# Editing a nanobody against a DUF6950 protein

An arginine on one of the target's helices lies against an aromatic ring of the starting binder while pairing with its aspartate. The target is a DUF6950 domain-containing protein from Sphingomonadaceae, and the binder is a nanobody. All structures and binding outcomes here are computed predictions, not measurements.

Target sequence: MIARRPDWEVRLSAYLAERFDAIVFEWGASDCALYTADAVLAMTDADIAARFRGKYSTAAGSAKALRKYGAGTLKDTFDTLLPPKPVGYARRGDVVMHDGAVGICIGADALFMRLPEAGPGLERIPRPDWSHAWSVG

Starting nanobody: QWQLVESGGGLVQAGGSLRLSCTASGFTVSKRVIGWYRQTAGNEREWVAFITFSGSISYADSVKGRFTISRDNAKNTVYLQMNSLKPEDTAVYYCATFRTGRGKSLDYWGQGTPVTVSS

Here is the predicted structure of the unmutated complex.
Amino acid sequence: MIARRPDWEVRLSAYLAERFDAIVFEWGASDCALYTADAVLAMTDADIAARFRGKYSTAAGSAKALRKYGAGTLKDTFDTLLPPKPVGYARRGDVVMHDGAVGICIGADALFMRLPEAGPGLERIPRPDWSHAWSVG
Amino acid sequence: QWQLVESGGGLVQAGGSLRLSCTASGFTVSKRVIGWYRQTAGNEREWVAFITFSGSISYADSVKGRFTISRDNAKNTVYLQMNSLKPEDTAVYYCATFRTGRGKSLDYWGQGTPVTVSS
């Protein structure tokens, strides 16, 4: 069972603050799933993406990695990694999904990787746009 | 190479004030989240306050309204002004920063500065 550290809010805030304007999309290093998994790592000291690291460096490679090391899709893989919950119950630090990508709930909004062509940083996606949620701790 | 050094701790009467300092070397405090923590005997460290690189601040409920975190970028230093001190504030106070990414989490702590609040 993954549990949040007592100081999870400080650690999540540190993680997000460094990346909000500066993180650059990179398959296999800082894509939506690995950005999200590193946020979970900051809050919990558990690396939910450990088995995927170093296994891909392209979009096609990520899809193959999900089939080989995950449960086929990103959604189904996250269903195996964290407990699903109704979107309305997502709280700060929980994982959420929008348009097939994952990100981190910060309250009324969640922070997601921007698409590679949109430049560096994270973007806010409001709660009505989330399709799925998972509990972190 | 990254170091944090706390200072300013000591003995103070209940109701009194102290100002703690956290000076960084090897990195710039204005580009990081810096947190203050405290630890009482037999317990884990608990967070007290933090300041983000954008200047956003958060406090633990137990100190809200009594403690103030601030930053002096020219001195590469973060402060914790502690007012209306209570005996339960007695602890070793630490400053810290953290880096997480690429499957790794690294913690950077100072040595700690003891604070004793007498009744």
């Amino acid at each position: 069972m993954i549990a949040r550290r007592p100081d999870w809010e400080v650690r999540l805030s540190a993680y997000l603050a460094e990346r909000f304007d500066a993180i650059v999309f990179e398959w296999g290093a800082s894509d939506c799933a690995l950005y999200t998994a590193d946020a979970v790592l900051a809050m919990t000291d558990a690396d939910i993406a450990a088995r995927f690291r170093g296994k891909y460096s392209t979009a096609a490679g990520s899809a193959k990695a999900l089939r080989k090391y995950g449960a086929g899709t990103l959604k189904d893989t996250f269903d195996t990694l964290l407990p699903p919950k109704p979107v309305g119950y997502a709280r700060r630090g929980d994982v959420v999904m929008h348009d097939g990508a994952v990100g981190i709930c910060i309250g009324a909004d969640a922070l997601f990787m921007r698409l590679p062509e949109a430049g560096p940083g994270l973007e806010r996606i409001p709660r009505p746009d989330w399709s799925h949620a998972w509990s972190v701790g | 190479q990254w170091q944090l050094v706390e200072s300013g701790g000591g003995l103070v009467q209940a109701g009194g004030s102290l100002r703690l300092s956290c000076t960084a070397s090897g990195f710039t405090v204005s580009k990081r989240v810096i947190g203050w923590y405290r630890q009482t005997a037999g317990n884990e460290r608990e967070w007290v306050a933090f300041i983000t690189f954008s200047g956003s601040i958060s406090y633990a409920d137990s100190v809200k309204g009594r403690f103030t975190i601030s930053r002096d970028n020219a001195k590469n230093t973060v402060y914790l002004q502690m007012n209306s001190l209570k005996p339960e504030d007695t602890a070793v106070y630490y400053c810290a920063t953290f880096r997480t990414g690429r499957g790794k989490s690294l913690d950077y702590w100072g040595q700690g500065t003891p604070v004793t609040v007498s009744s």

Numbering is sequential along each chain, with no antibody scheme. Each candidate is an edited copy of the parent, the best nanobody so far, and is compared with it.

## F98E

Q: Binder F98, in CDR3, rests against target R11. Is the F98E candidate predicted to bind worse than the parent?

A: Yes, far worse, and the edit is dropped. No reliable bound arrangement emerges. Although glutamate could in principle pair with arginine, this position probably needs nonpolar surface against the arginine's long side chain.

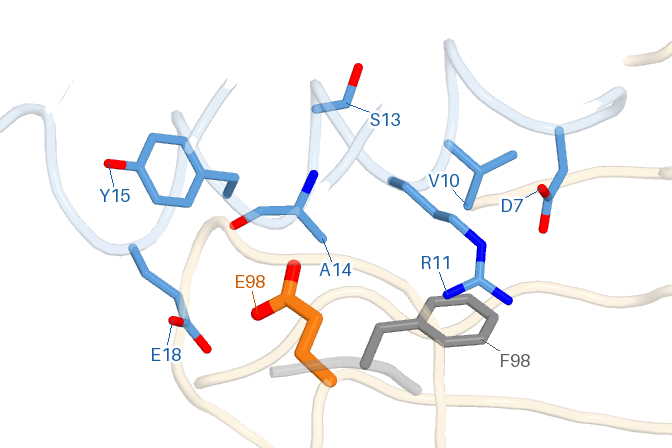
F98E laid onto the parent's pose near target D7, V10 and R11, with the old side chain gray, the new one orange and target residues blue. Here and below, any dashes link polar atoms that lie close in one sampled model; a bond that most other predictions lack is treated as absent in the text.

## F50N

Q: Binder F50, in CDR2, lies against target V10 and S13. Does predicted binding rise after F50N?

A: Yes, it rises, and this candidate becomes the parent. N50 keeps the contact with target V10 and gives up S13. A small polar side chain may suit this spot better than a hydrophobic one, though the contacts alone do not explain the gain.

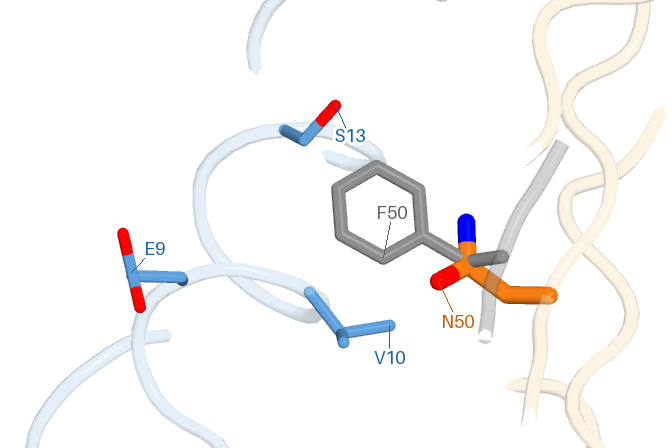
F50N beside target E9, V10 and S13.

## D107Q

Q: Binder D107, in CDR3, forms salt bridges with target R5 and R11. Would D107Q be expected to raise or lower binding?

A: Lower it, most likely by a lot, so D107 stays. Q107 only grazes those arginines. Glutamine can form hydrogen bonds but carries no charge, so the lost charge pairing is the likely cause.

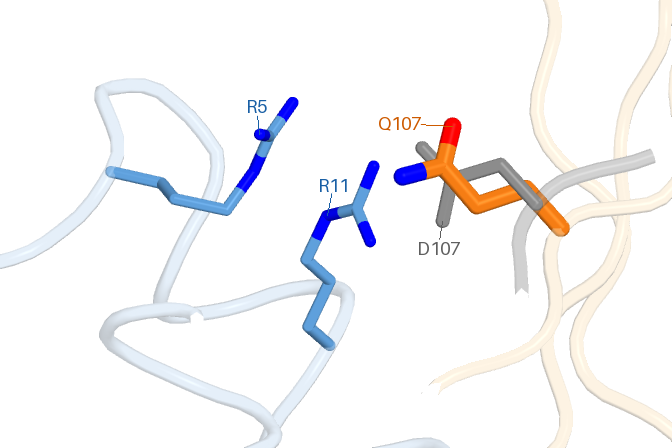
D107Q beside target R5 and R11.

## R32N and G103Q

Q: Binder R32, in CDR1, makes a salt bridge with target E18, and G103, in CDR3, makes a backbone hydrogen bond to target D38. Would a candidate with R32N and G103Q bind less well than the parent?

A: Yes, it is predicted to bind far less well, and neither edit is kept. Its placement on the target is uncertain. Losing the positive charge could be responsible, as could adding a side chain where glycine has none.

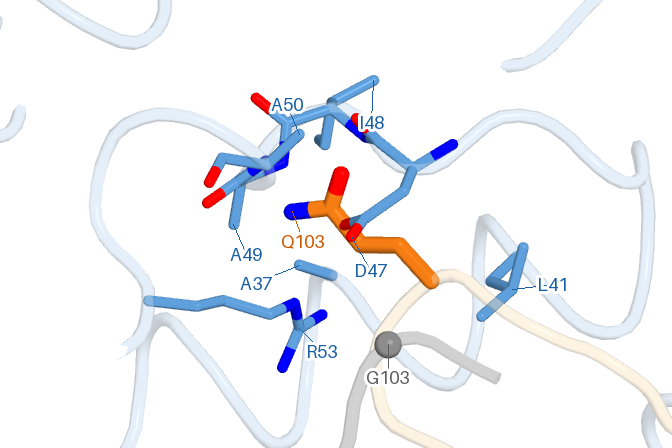
G103Q laid onto the parent's pose, near target L41, D47 and R53.

## T52A and F53P

Q: In the binder's CDR2, T52 brushes target S13 and F53 rests on target A17. How is the binding outcome of T52A with F53P best characterised?

A: Predicted binding improves, and both edits pass into the new parent. A52 has no lasting contact with the target, and P53 only skims target A17. Proline may stiffen the loop, or less bulk may let it settle, but neither edit can take the credit alone.

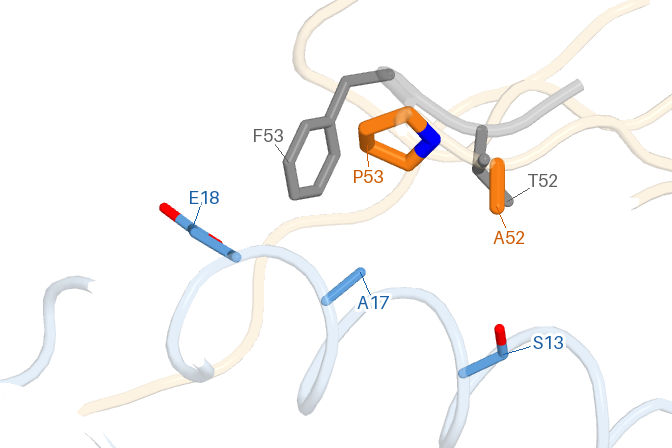
T52A and F53P near target S13, A17 and E18.

## R99V and L106T

Q: Binder R99 and L106 sit in CDR3, neither in steady contact with the target. Is the candidate with R99V and L106T worse at binding than the parent?

A: No, it is predicted to be better, and it becomes the parent. Neither new residue engages the target steadily, but binder D107 regains a salt bridge to target R5 that the outgoing parent lacks. Valine and threonine both favor an extended backbone, so the pair may help indirectly by shaping the loop.

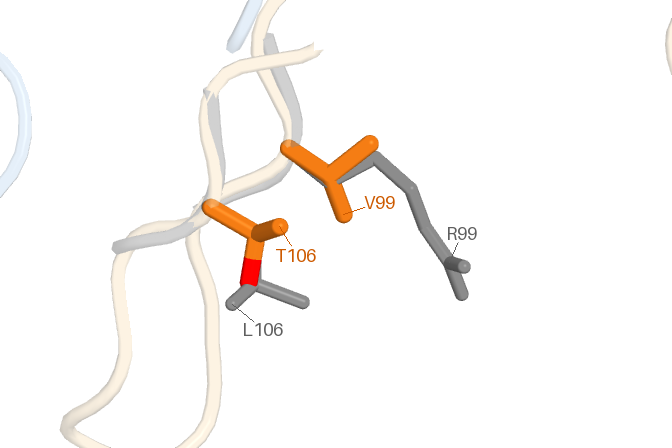
R99V and L106T, with no target residue close enough to be drawn.

## F98Y and R102K

Q: In CDR3, binder F98 lies against target R11, while R102 makes a salt bridge with target E26 and a backbone hydrogen bond to target D38. Does binding rise after F98Y with R102K?

A: No, computed binding falls, and the parent stands. Y98 stays against target R11 and adds a hydrogen bond to target D7, while K102 keeps the backbone bond but loses the salt bridge. Binder Y37 and N50 release target D7 and V10, as binder V33 and P53 pick up target E18. The nanobody seems to shift, but which edit causes the loss is unresolved.

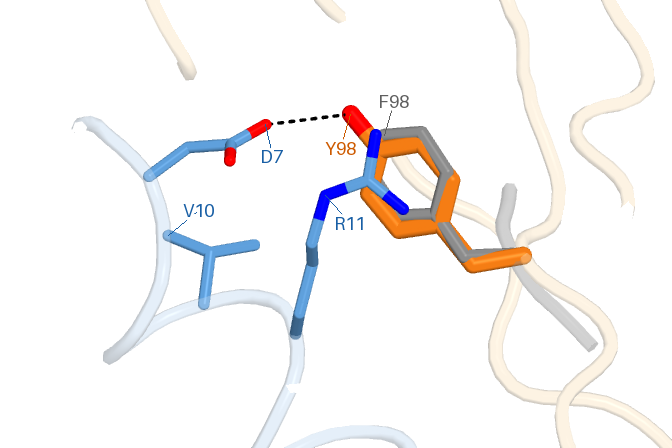
F98Y beside target D7, V10 and R11.

## N50I

Q: Binder N50, in CDR2, touches target V10. Relative to the parent, would N50I be expected to raise or lower binding?

A: Lower it, most likely, so N50 remains. I50 still meets target V10, while binder P53 leaves target A17 and binder V33 gains a backbone hydrogen bond to target E18. Asparagine outperforms both phenylalanine and isoleucine, which suggests that this position prefers a polar group despite the neighboring valine.

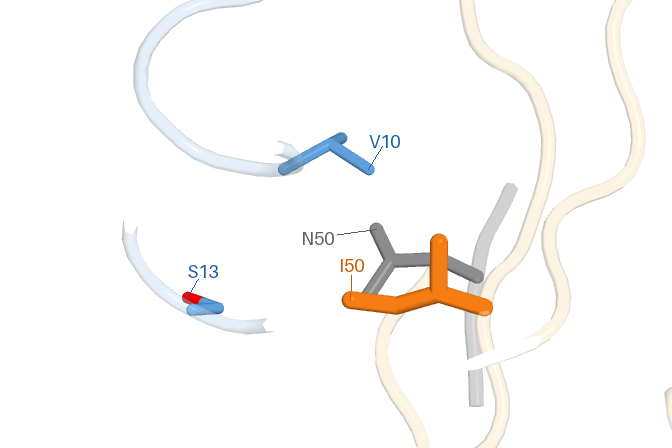
N50I beside target V10 and S13.

## F98E and D107Q

Q: From CDR3, binder F98 covers target R11, and binder D107 pairs with target R5 and R11. Would a candidate with F98E and D107Q bind less well than the parent?

A: Yes, far less well in the prediction, and it is set aside. No dependable binding mode appears. Each edit is damaging alone in an earlier parent, and together they probably strip target R11 of both its nonpolar cover and its usual charge partner.

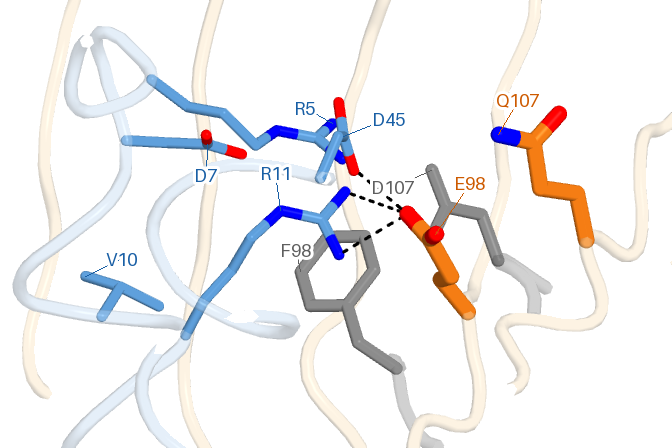
F98E and D107Q near target R5, D7 and R11.

## G103S and S105D

Q: In CDR3, binder G103 has a backbone hydrogen bond to target D38, and S105 lightly touches target L41 and D45. What is the binding outcome of G103S with S105D?

A: Modelled binding is severely impaired, so the parent is retained. The candidate has no well-defined position on the target. Serine may restrict a backbone shape open to glycine, and the new aspartate may be repelled by target D45. These effects cannot be separated here.

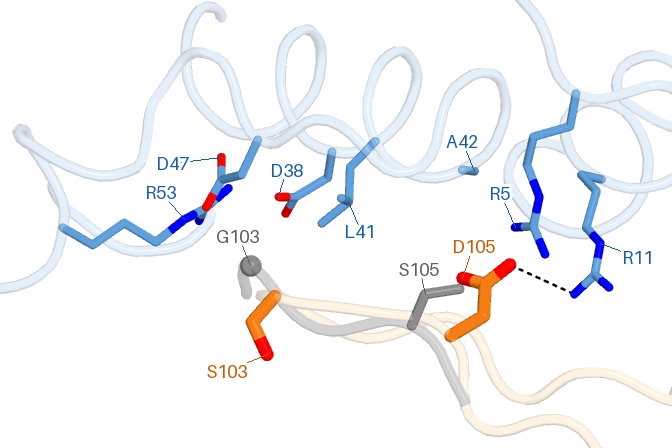
G103S and S105D near target D38, L41 and D47.

## T100V and S105F

Q: Binder T100, in CDR3, nestles among target Y15, L41 and A42, with a backbone hydrogen bond to target R19. Binder S105 grazes target L41 and D45. Is the candidate with T100V and S105F a worse binder than the parent?

A: Yes, it is predicted to be much worse, and both edits are discarded. The complex is too uncertain to read contacts from. Valine keeps threonine's shape but lacks its hydroxyl, while phenylalanine adds considerable bulk, and either could unsettle the loop.

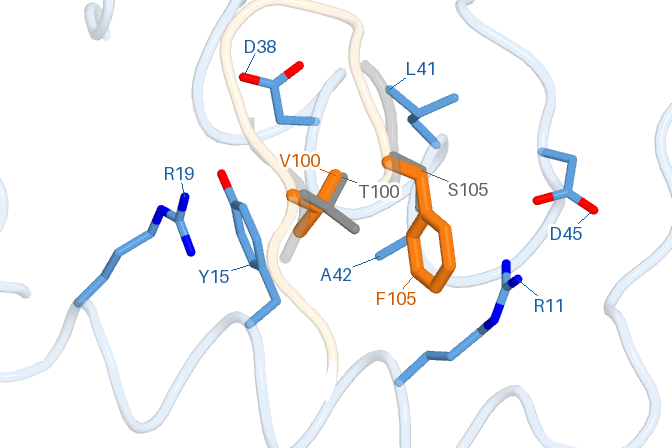
T100V and S105F near target Y15, R19, L41 and A42.

## P53Y

Q: In the current parent, P53 of CDR2 sits against target A17. Does binding rise after P53Y?

A: No, predicted binding falls sharply, and proline stays. Y53 makes only glancing contact with target A17 and D21. Together with the earlier gain from the pair containing F53P, this suggests that a compact, rigid residue fits better here than an aromatic ring.

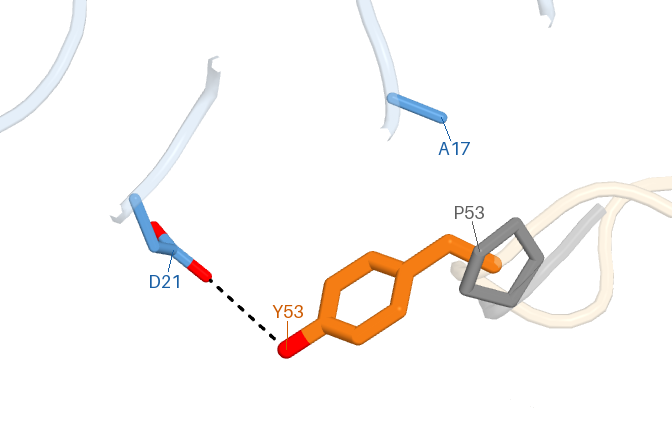
P53Y beside target A17 and D21.

## F98L and R102Q

Q: In CDR3, binder F98 rests on target R11, and R102 pairs with target E26 while making a backbone hydrogen bond to target D38. Would F98L with R102Q be expected to raise or lower binding?

A: Neither; binding would likely stay about the same, and the parent is kept. L98 still lies against target R11, so an aliphatic side chain may suffice. Q102 keeps the bond to target D38 and trades the salt bridge for a hydrogen bond to the backbone of target A29, which may compensate. Contacts elsewhere shift just as with F98Y and R102K, so that shift alone does not explain the earlier loss.

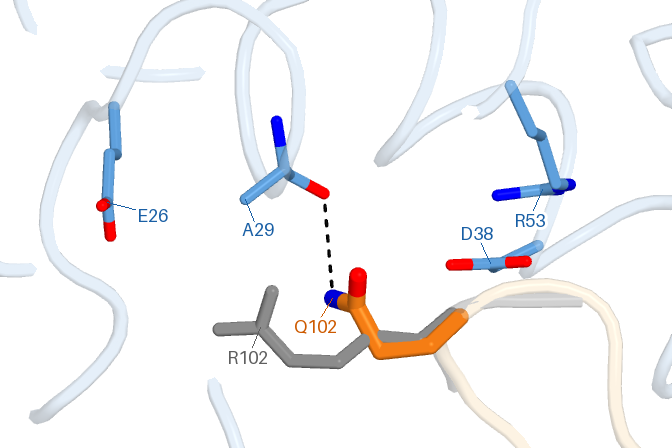
R102Q beside target E26, A29, D38 and R53.

## S105P

Q: Binder S105, in CDR3, has only slight contact with target L41 and D45. Would the S105P candidate bind less well than the parent?

A: Yes, it is expected to bind far less well, so serine stays. P105 makes no persistent target contact. Binder T100 leaves target L41 and A42 and gains hydrogen bonds to target E18 and R19, while binder R102 loses its backbone bond to target D38. Proline probably bends the loop and displaces its neighbors.

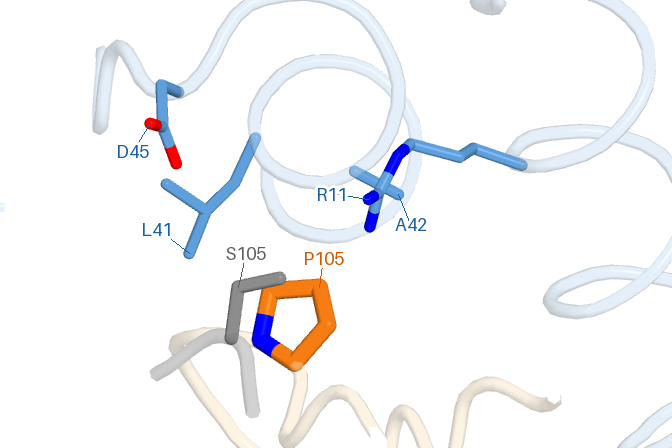
S105P near target R11, L41, A42 and D45.

## G103I

Q: Binder G103, in CDR3, meets target D38 through a backbone hydrogen bond. How does binding fare with G103I?

A: Predicted binding is badly impaired, and the edit is dropped. No convincing complex forms in the model. This edit isolates position 103, and suggests that the loop needs glycine's small size or backbone freedom to approach target D38.

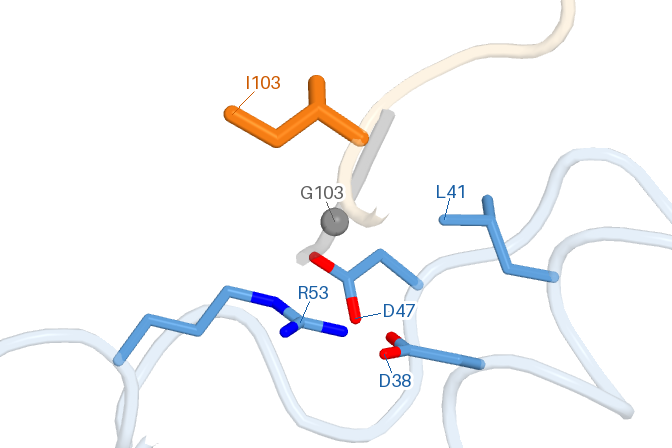
G103I near target D38, L41, D47 and R53.

## V33N and G103W

Q: Binder V33, in CDR1, lies against target S13 and A14, and G103, in CDR3, holds its backbone bond to target D38. Is the candidate with V33N and G103W worse at binding than the parent?

A: Yes, its computed binding is far worse, and the parent stands. The nanobody cannot be placed with confidence. Replacing glycine with tryptophan may be enough to account for this, given G103I, so the effect of V33N remains unknown.

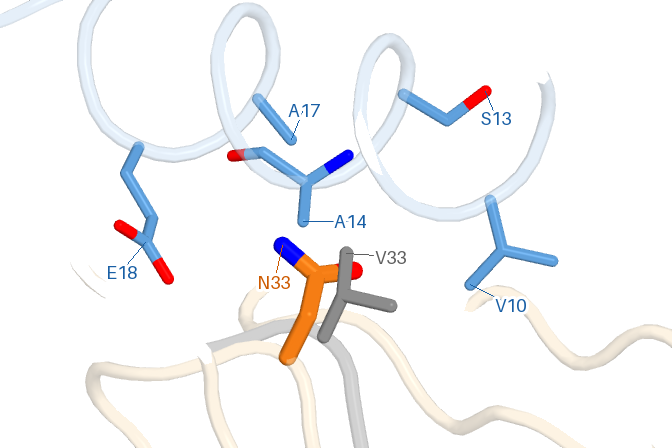
V33N near target S13, A14, A17 and E18.

## What this target wants from a binder

The best design carries F50N, T52A, F53P, R99V and L106T, and is predicted to bind far better than the start, with a confidently modelled interface.

Final nanobody: QWQLVESGGGLVQAGGSLRLSCTASGFTVSKRVIGWYRQTAGNEREWVANIAPSGSISYADSVKGRFTISRDNAKNTVYLQMNSLKPEDTAVYYCATFVTGRGKSTDYWGQGTPVTVSS

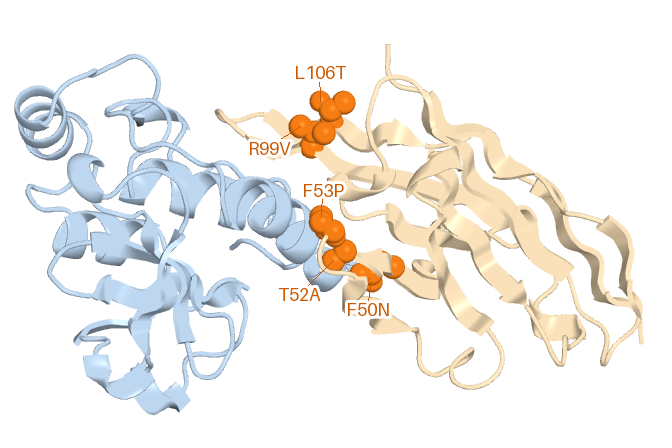
The whole final complex, with the target pale blue, the binder pale orange and side chains that differ from the start as orange spheres.

The predictions favor an interface carried largely by CDR3. Binder position 98 suits a nonpolar side chain against target R11, and position 107 an aspartate for target R5 and R11. Binder T100 fits among target Y15, L41 and A42, while R102 and G103 make backbone bonds to target D38. The salt bridge from R102 to target E26 appears replaceable, at least when R102Q accompanies F98L. Valine at 99 and threonine at 106 are favored as a pair, without steady target contact.

In CDR2, the predictions prefer a small polar residue at 50 and compact proline at 53, alongside alanine at 52. The binder also keeps R32 paired with target E18, V33 on target S13 and A14, and framework Y37 and W47 on target D7 and V10 respectively, though no candidate isolates their contributions.

The predictions disfavor glutamate at binder position 98, loss of charge at 107, large hydrophobic residues at 50, aromatic bulk at 53 and proline at 105. Every candidate that alters G103 or S105 fares far worse, so glycine and serine remain the favored choices there.